Researcher: The target is a cupin domain-containing protein, and the site combines a run of strand residues with a helix near its C-terminus.

Target sequence: MQRGIIPINQFFELEYRYHDKDMNYKYFNRRFEIYLIGKKGAQKVYILHMDNCDIRPGKWAPHIHRASNVAKKLYFGVTTLNWNEIKENFLAAIIAEIGDTYKADAKKAVVNLLSPKL

Starting nanobody: EVQLVESGGGQVETGGSLRLSCQASGSVSSIRVMAWFRQRPGKEREFVATIFFRNDYTTYGSSVKGRFTISRDNAKSTVYLQMNSLKPEDTAVYYCYAYSWGSQSWGQGTQVTVSS

This is the structural model for those sequences.
């Protein structure tokens, strides 16, 4: 598993995780997860994440999990992998959780993380 | 893989300035983000500043905003931290950090000591 932290600012970071193979899933697909993490002193708090993991056949599409008490999966309406649509939906979910104060910081971090290979 | 080497640390009086450098080597074309963190005595490692390579956007911790400036030299794969108006509470080991797609690297750290 590959992982890395993209620091947004002192209050938030993105954590990227990539699994080249994962024996815990029925499918032989690569898996990625991107977490929004809040920081309060020493504590890190999971807020939401996006991943492309789904155990249903034919449903390998990016989706979002929230840490709320009534957490719901939100599926992107993608027929093919579209990085711009993924970025827009993930950024919208981040802004909904952290508010407008830090949306510029979050936008720069998301664009930097999810852009095509440099 | 990316290797990071910090330099420029040292001892300085309150109100003084220092400039830290972080030289990246190896797979430097894949770097997306570089950042500075610090660890003050008896404290956890904390965020200082970030620079995003795609657009040179910067963010700062509230305790250093207005006093510290992160910058980079695109031609030399080097990131700097200009530290002005230094205070005793800035005394720490400063660590350079780089994120490349799917990978992360830390420098060895450089000591900054600010005397009264």
């Amino acid at each position: 598993m590959q992982r890395g932290i993209i620091p947004i600012n002192q209050f938030f970071e993105l954590e990227y995780r990539y699994h080249d193979k994962d024996m815990n899933y029925k499918y032989f697909n690569r898996r990625f997860e991107i977490y929004l993490i809040g920081k309060k002193g020493a504590q890190k708090v999971y807020i939401l994440h996006m991943d492309n993991c789904d155990i249903r056949p034919g449903k390998w599409a990016p989706h979002i999990h929230r840490a709320s008490n009534v957490a719901k999966k939100l599926y992107f309406g993608v027929t093919t992998l579209n990085w711009n649509e993924i970025k827009e939906n993930f950024l919208a979910a981040i802004i909904a959780e952290i508010g407008d104060t830090y949306k510029a910081d979050a936008k720069k971090a998301v664009v930097n993380l999810l852009s095509p290979k440099l | 893989e990316v290797q990071l080497v910090e330099s420029g640390g040292g001892q300085v009086e309150t109100g003084g300035s220092l400039r830290l450098s972080c030289q990246a080597s190896g797979s430097v074309s894949s770097i997306r983000v570089m950042a500075w963190f610090r660890q003050r005595p008896g404290k956890e490692r904390e965020f200082v500043a970030t620079i995003f390579f795609r657009n040179d956007y910067t963010t700062y911790g509230s305790s250093v905003k207005g006093r510290f400036t992160i910058s980079r030299d695109n031609a030399k794969s080097t990131v700097y931290l200009q530290m002005n108006s230094l205070k005793p509470e800035d005394t720490a080991v400063y660590y350079c950090y780089a994120y490349s797609w799917g990978s992360q690297s830390w420098g060895q750290g450089t000591q900054v000591t600010v005397s009264s």

How do they meet?

Modeller: All structures and binding effects here are computed; none is measured. Numbering runs sequentially along each chain, not by an antibody scheme. The binder's CDR1 and CDR2 loops meet the target's helix at Asp105, Lys108 and Asn112, while its framework and CDR3 cover the target's stretch from Gly4 to Gln10.

Researcher: Taking that nanobody as the current lead, what do p.Arg32Tyr, p.Phe52Leu and p.Tyr57Asn do?

Modeller: Predicted affinity decreases sharply. In the lead, binder Arg32 hydrogen-bonds to the backbone of target Asn112, while Phe52 and Tyr57 lay their rings against the helix. The candidate has no reliable bound arrangement, and the three effects cannot be separated.

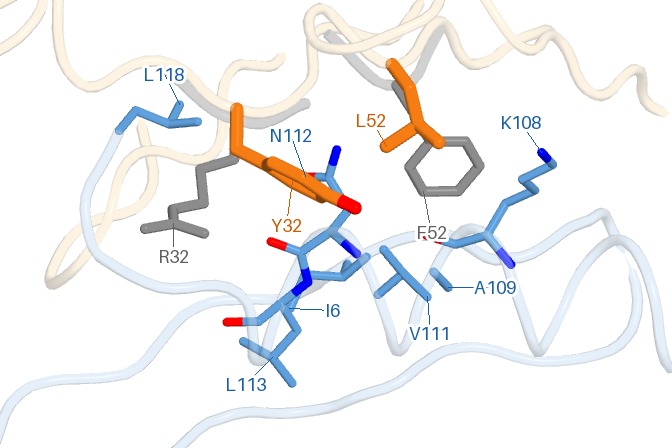
Changes p.Arg32Tyr and p.Phe52Leu are overlaid on the lead's pose, with old side chains gray, new ones orange and target residues, including Lys108 and Asn112, blue. Each close-up shows one of several predicted models, with close polar atoms joined by dashes; the text goes by what most predictions agree on, which may be fewer bonds.

Researcher: What about p.Ala35Phe, p.Phe52Val and p.Tyr57Ser?

Modeller: They are predicted to be strongly deleterious. Two helix-facing rings give way to small side chains, while binder Ala35, which only grazes target Pro7, becomes bulky. Lost packing and crowding are both plausible, but no dependable pose distinguishes them.

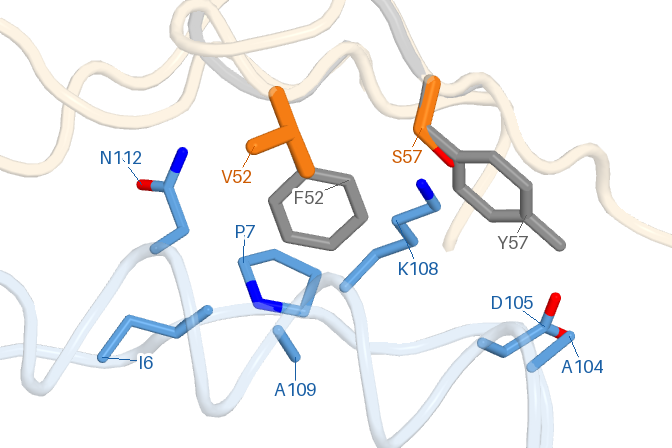
Changes p.Phe52Val and p.Tyr57Ser are overlaid on the lead's pose beside target Asp105, Lys108 and Ala109.

Researcher: And p.Ser29Phe, p.Phe53His and p.Gly102Gln?

Modeller: Modelled affinity falls steeply. Binder Ser29 has no steady partner, Phe53 brushes target Asn112, and Gly102 brushes target Gln2 and Tyr16. Such light contacts don't explain the loss.

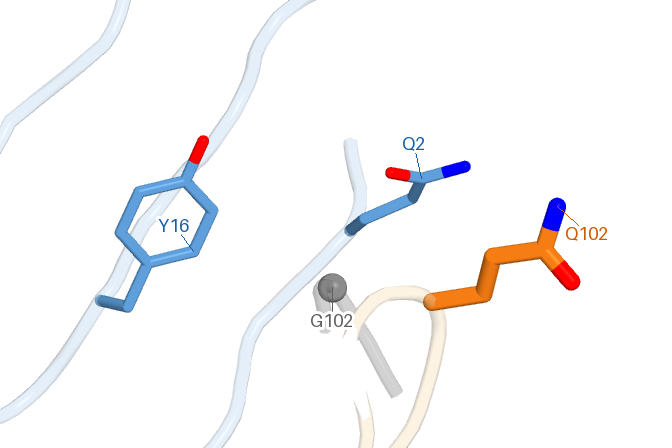
Change p.Gly102Gln is placed on the lead's pose near target Gln2 and Tyr16.

Researcher: How do p.Arg54Lys, p.Tyr57Phe and p.Gln104Asp fare?

Modeller: A large decrease in affinity is predicted. Phenylalanine lacks the hydroxyl that lets binder Tyr57 bond to target Asp105. However, binder Gln104, resting on target Gly4, also becomes charged, and the lightly engaged Arg54 changes too, so the cause stays open.

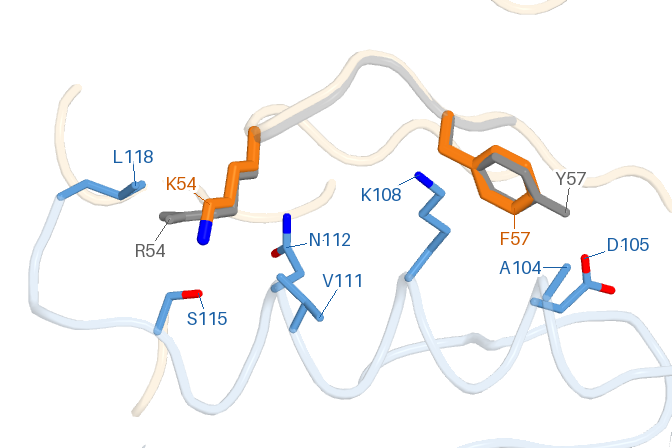
Changes p.Tyr57Phe and p.Arg54Lys are superposed on the lead's pose with target Asp105, Lys108 and Asn112.

Researcher: What does p.Tyr57Arg do alone?

Modeller: It is predicted to be strongly deleterious. The tyrosine lies against target Asp105 and Lys108. Arginine might seem a partner for the aspartate, but it also brings positive charge toward the lysine. Repulsion is only an inference, since the candidate cannot be placed confidently.

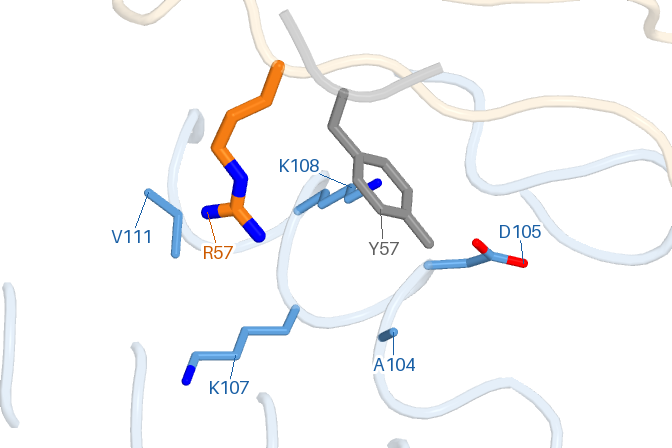
Change p.Tyr57Arg is shown with target Ala104, Asp105 and Lys108.

Researcher: And p.Thr50Ile?

Modeller: Computed affinity drops heavily. Binder Thr50 makes only glancing contact with target Pro7, which doesn't account for the result. The larger, nonpolar isoleucine may disturb the binder's own structure there.

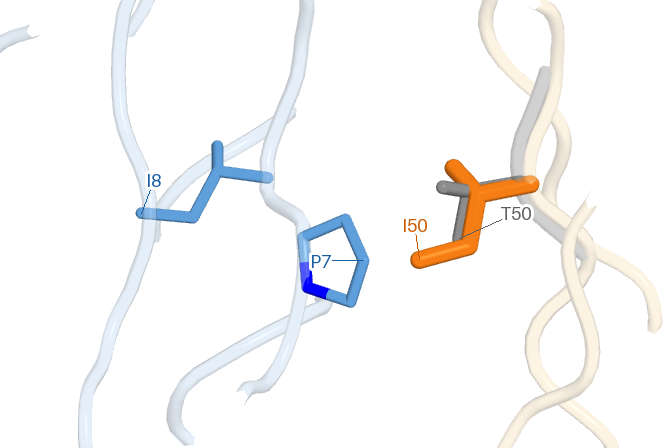
Change p.Thr50Ile is laid onto the lead's pose beside target Pro7 and Ile8.

Researcher: What comes of p.Arg32Thr, p.Arg54Gln and p.Tyr57Arg?

Modeller: Predicted affinity again decreases greatly. Threonine may be too short to reach the target Asn112 backbone as binder Arg32 does, but arginine at 57 is already unfavorable alone, so this says little about the other changes.

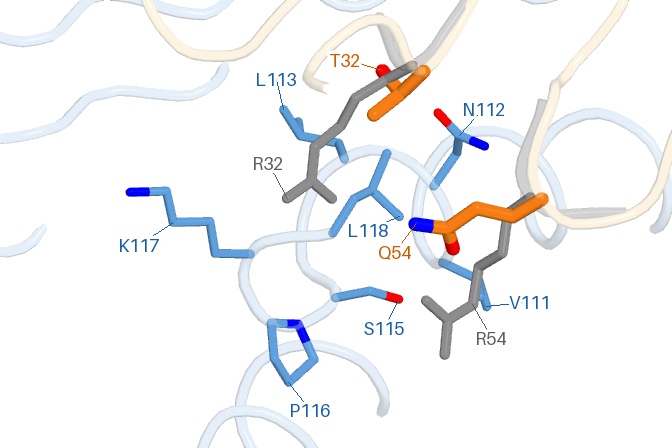
Changes p.Arg32Thr and p.Arg54Gln are overlaid on the lead's pose near target Asn112 and Ser115.

Researcher: And p.Arg32Val, p.Phe53Leu and p.Tyr57Leu?

Modeller: This set is predicted to be highly deleterious. Nonpolar side chains cannot reproduce the hydrogen bonds from binder Arg32 and Tyr57 to target Asn112 and Asp105. That may contribute, though no trustworthy structure shows what replaces them.

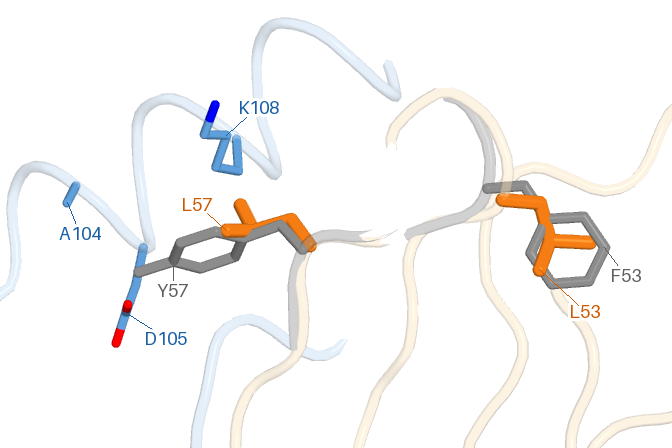
Changes p.Tyr57Leu and p.Phe53Leu are placed on the lead's pose with target Asp105 and Lys108.

Researcher: What about p.Tyr99Ser?

Modeller: Predicted affinity increases greatly, and this candidate becomes the current lead. Binder Tyr99 rests against target Ile6 and Tyr16; serine instead hydrogen-bonds to the backbone of target Ile5. Binder Val33 gains contact with target Ile6 and Pro7, and binder Phe52 with Ile6, although binder Tyr97 stops packing against Ile5. Removing the bulky ring probably lets the binder settle closer around the strand.

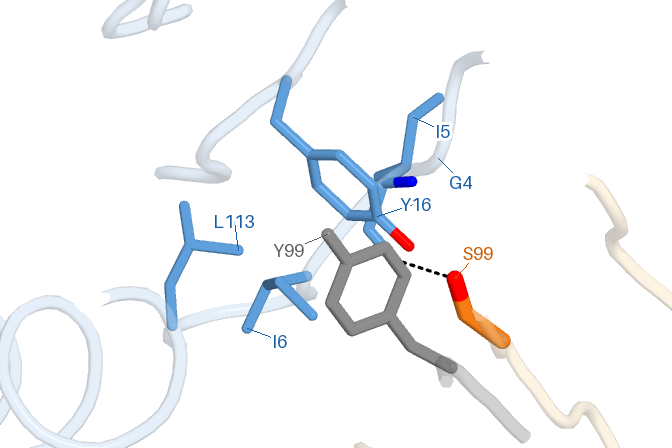
Change p.Tyr99Ser is shown with target Ile5, Ile6 and Tyr16.

Researcher: With Ser99 carried forward, what do p.Thr59Gln, p.Trp101Phe and p.Ser103Glu do?

Modeller: They lower modelled affinity sharply. Binder Thr59 bonds to the target Ile8 backbone, and binder Trp101 spreads across target Tyr16, Tyr18, Leu113 and Leu118, while binder Ser103 hardly participates. A longer side chain at 59 could misplace that bond, but nothing isolates it.

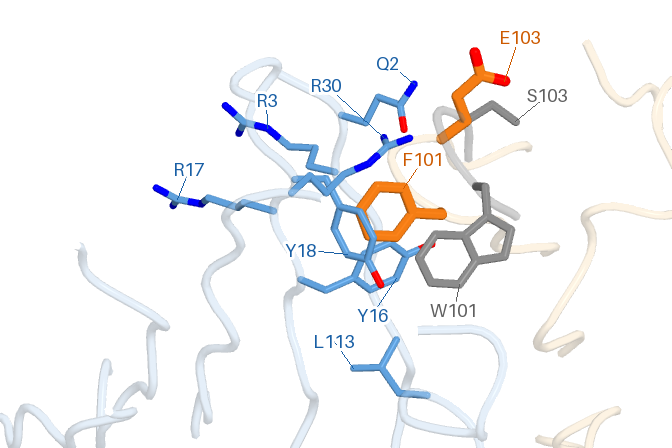
Changes p.Trp101Phe and p.Ser103Glu are overlaid on the lead's pose near target Arg3, Tyr16 and Tyr18.

Researcher: And p.Thr50Glu, p.Arg54His and p.Tyr57Arg?

Modeller: The prediction is strongly deleterious. In this lead, binder Arg54 lies along target Asn112, Ser115 and Lys117. The candidate shortens it, puts a charge near nonpolar target Pro7 and Ile8, and repeats arginine at 57. Any of these could contribute.

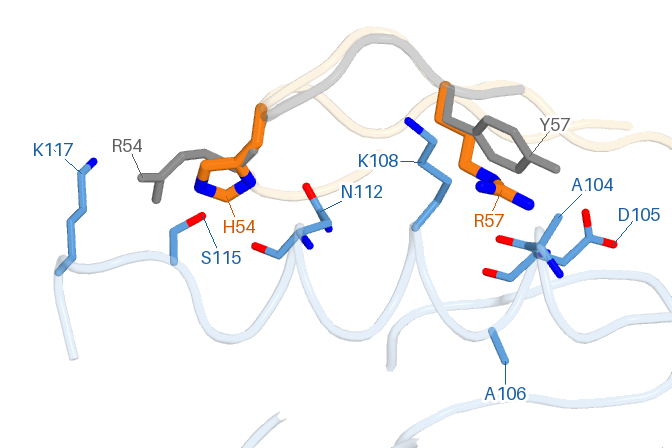
Changes p.Arg54His and p.Tyr57Arg are superposed on the lead's pose with target Asp105, Lys108 and Asn112.

Researcher: How about p.Arg54Thr, p.Ser99Asp and p.Trp101Leu?

Modeller: Together they are predicted to be beneficial, and all three enter the current lead. Binder Thr54 gives up target Ser115 and Lys117 but keeps its backbone bond to Asn112 and adds one from its side chain. Binder Asp99 trades the bond to target Ile5 for packing against Ile6 and Tyr16 and a hydrogen bond to Tyr16, whose hydroxyl suits a carboxylate.

Binder Leu101 only skims target Tyr16 and Tyr18, and a backbone bond to Tyr16 passes from binder Ser100 to Gly102. The new polar contacts may explain the gain, but no single change can be credited.

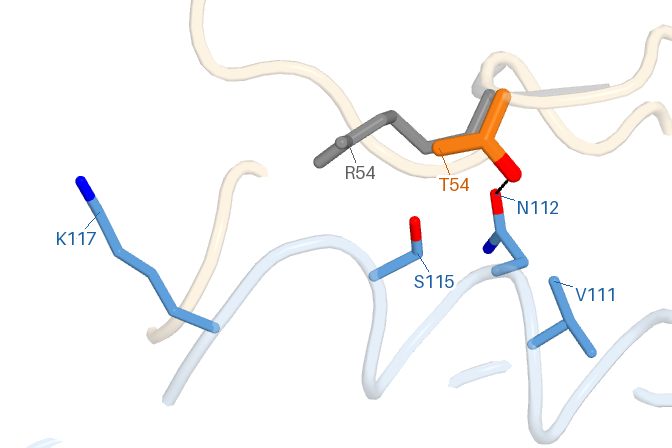
Change p.Arg54Thr is shown with target Asn112, Ser115 and Lys117.

Researcher: From there, what does p.Phe52Arg do?

Modeller: Expected affinity decreases steeply. Binder Phe52 bridges the target's strand and helix, touching Ile6, Lys108, Ala109 and Asn112. Arginine yields no convincing pose, plausibly because a flexible, positive side chain suits neither the nonpolar surface nor the nearby lysine.

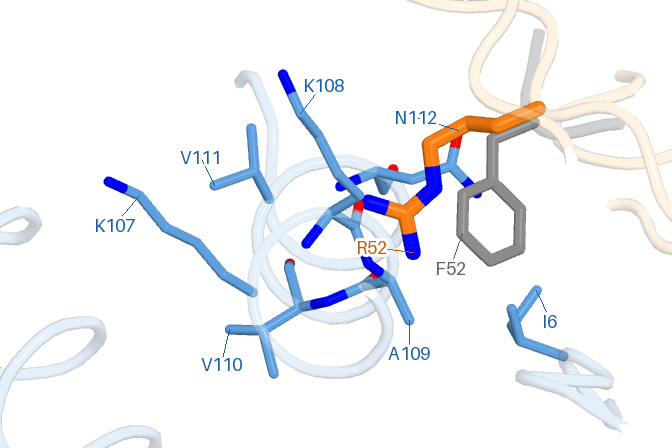
Change p.Phe52Arg is laid onto the lead's pose among target Ile6, Lys108, Ala109 and Asn112.

Researcher: And p.Tyr57Leu, p.Thr59Trp and p.Tyr97Val?

Modeller: A large loss of affinity is predicted. The original side chains hydrogen-bond to target Asp105, the Ile8 backbone and the Ile5 backbone, respectively. All three hydroxyls disappear together, so their shares are unknown.

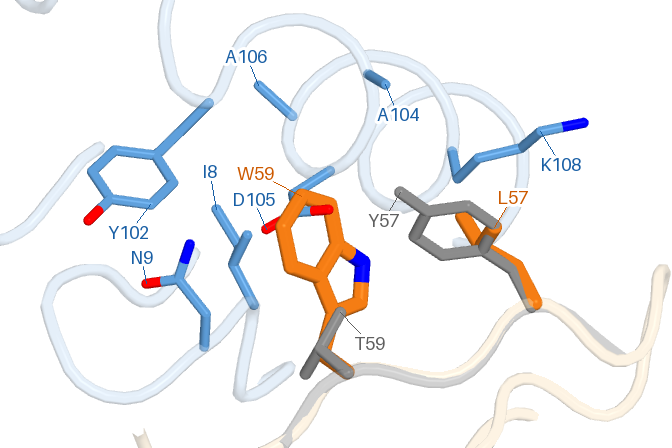
Changes p.Thr59Trp and p.Tyr57Leu are overlaid on the lead's pose beside target Ile8, Asn9 and Asp105.

Researcher: What about p.Tyr97Val by itself?

Modeller: It is predicted to be strongly deleterious even alone. Binder Tyr97 both bonds to the target Ile5 backbone and leans on Pro7. Valine is short and has no hydroxyl, so it probably fills neither role.

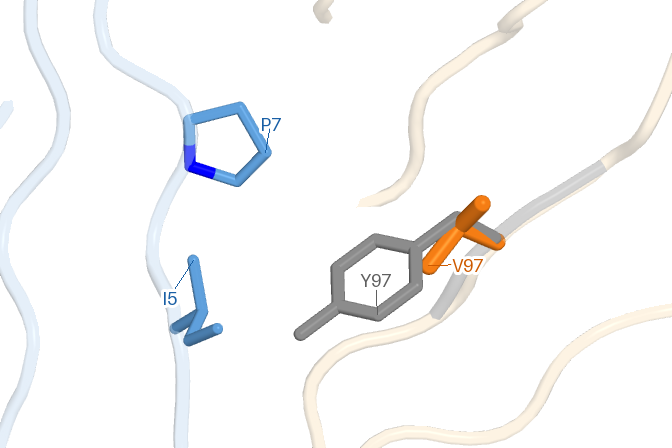
Change p.Tyr97Val is placed on the lead's pose with target Ile5 and Pro7.

Researcher: What happens with p.Leu101Trp?

Modeller: It is predicted to be neutral, so the lead keeps leucine. Tryptophan turns a glancing contact into packing against target Tyr16, Tyr18, Leu113 and Leu118, with backbone bonds to both tyrosines. More contact evidently need not raise predicted affinity. This also suggests that the earlier gain comes from binder Thr54, Asp99 or both.

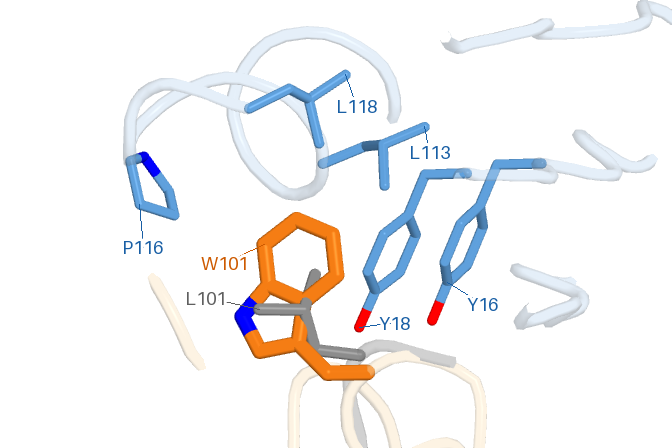
Change p.Leu101Trp is shown with target Tyr16, Tyr18, Leu113 and Leu118.

Researcher: And p.Arg32Met, p.Tyr57Glu and p.Leu101Trp?

Modeller: Computed affinity is essentially unchanged, and the current lead stays. Binder Met32 keeps its backbone bond to target Asn112 and exchanges arginine's side-chain bonds for contact with target Leu113. Binder Glu57 loses target Asp105 but still touches Lys108, while binder Trp101 meets target Tyr16, Tyr18 and Lys117.

Nearby, binder Thr58 gains a bond to target Lys108 as binder Asn55 loses one. Tyr57 is thus replaceable in this combination, perhaps because glutamate complements the lysine's charge.

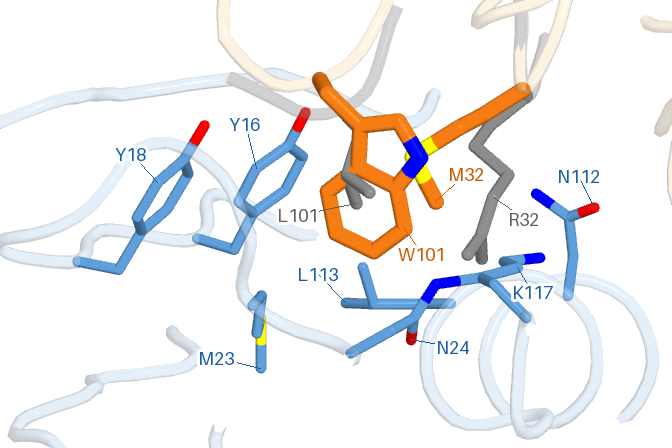
Changes p.Arg32Met and p.Leu101Trp are shown with target Tyr16, Tyr18, Asn112 and Leu113.

Researcher: What do p.Phe52Tyr, p.Gly102Ser and p.Gln104Tyr give?

Modeller: Predicted affinity decreases sharply. A hydroxyl is added where binder Phe52 meets target Ile6 and Ala109, the glycine bonding to target Tyr16 gains a side chain, and a ring replaces the glutamine against target Gly4 and Ile5. Each could cause crowding, but no reliable pose confirms it.

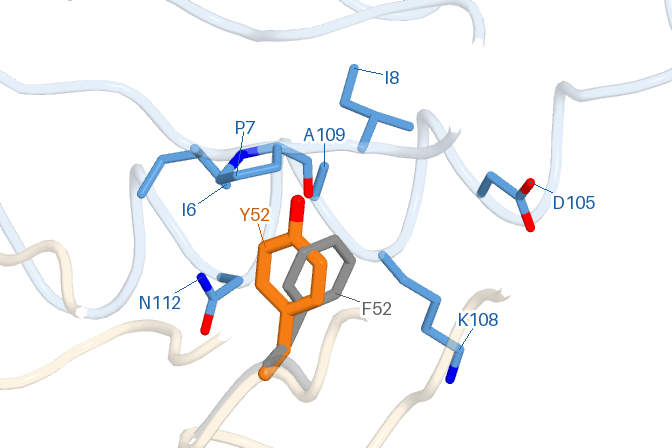
Change p.Phe52Tyr is overlaid on the lead's pose among target Ile6, Lys108 and Ala109.

Researcher: Which design comes out best overall?

Modeller: The one carrying p.Arg54Thr, p.Tyr99Asp and p.Trp101Leu relative to the start. Its predicted binding is far better than the starting nanobody's, with moderate confidence in the modelled interface.

Its sequence: EVQLVESGGGQVETGGSLRLSCQASGSVSSIRVMAWFRQRPGKEREFVATIFFTNDYTTYGSSVKGRFTISRDNAKSTVYLQMNSLKPEDTAVYYCYADSLGSQSWGQGTQVTVSS

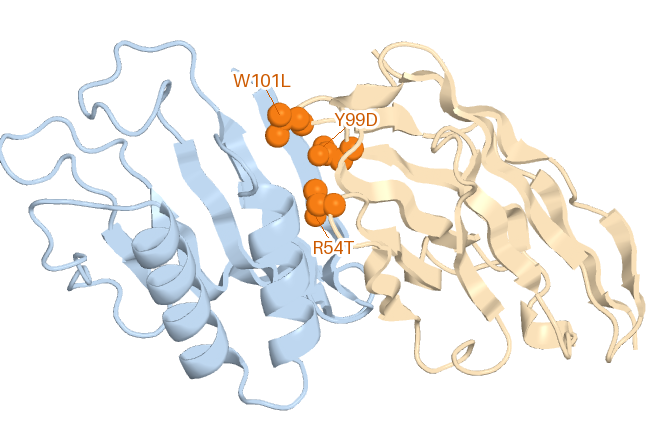
The whole complex shows the target in pale blue and the binder in pale orange, with side chains that differ from the start as orange spheres.

Researcher: So what does this target want from a binder?

Modeller: The predictions favor phenylalanine at binder position 52, bridging strand and helix, and tyrosine at 97, reaching the target Ile5 backbone. Around them, binder Val33, Phe37 and Phe47 cover target Pro7, and binder Thr59 bonds to the target Ile8 backbone, though none of these four is tested alone.

They also favor a small polar residue over tyrosine at binder 99, with serine bonding to target Ile5 or aspartate to target Tyr16. Threonine at binder 54 suits target Asn112, although its benefit is not isolated. Binder 101 accepts leucine or tryptophan, and 57 takes tyrosine or, in one combination, glutamate beside target Lys108.

The predictions argue against arginine at binder 52 or 57, valine at 97 and isoleucine at 50, a position that is sensitive despite hardly meeting the target.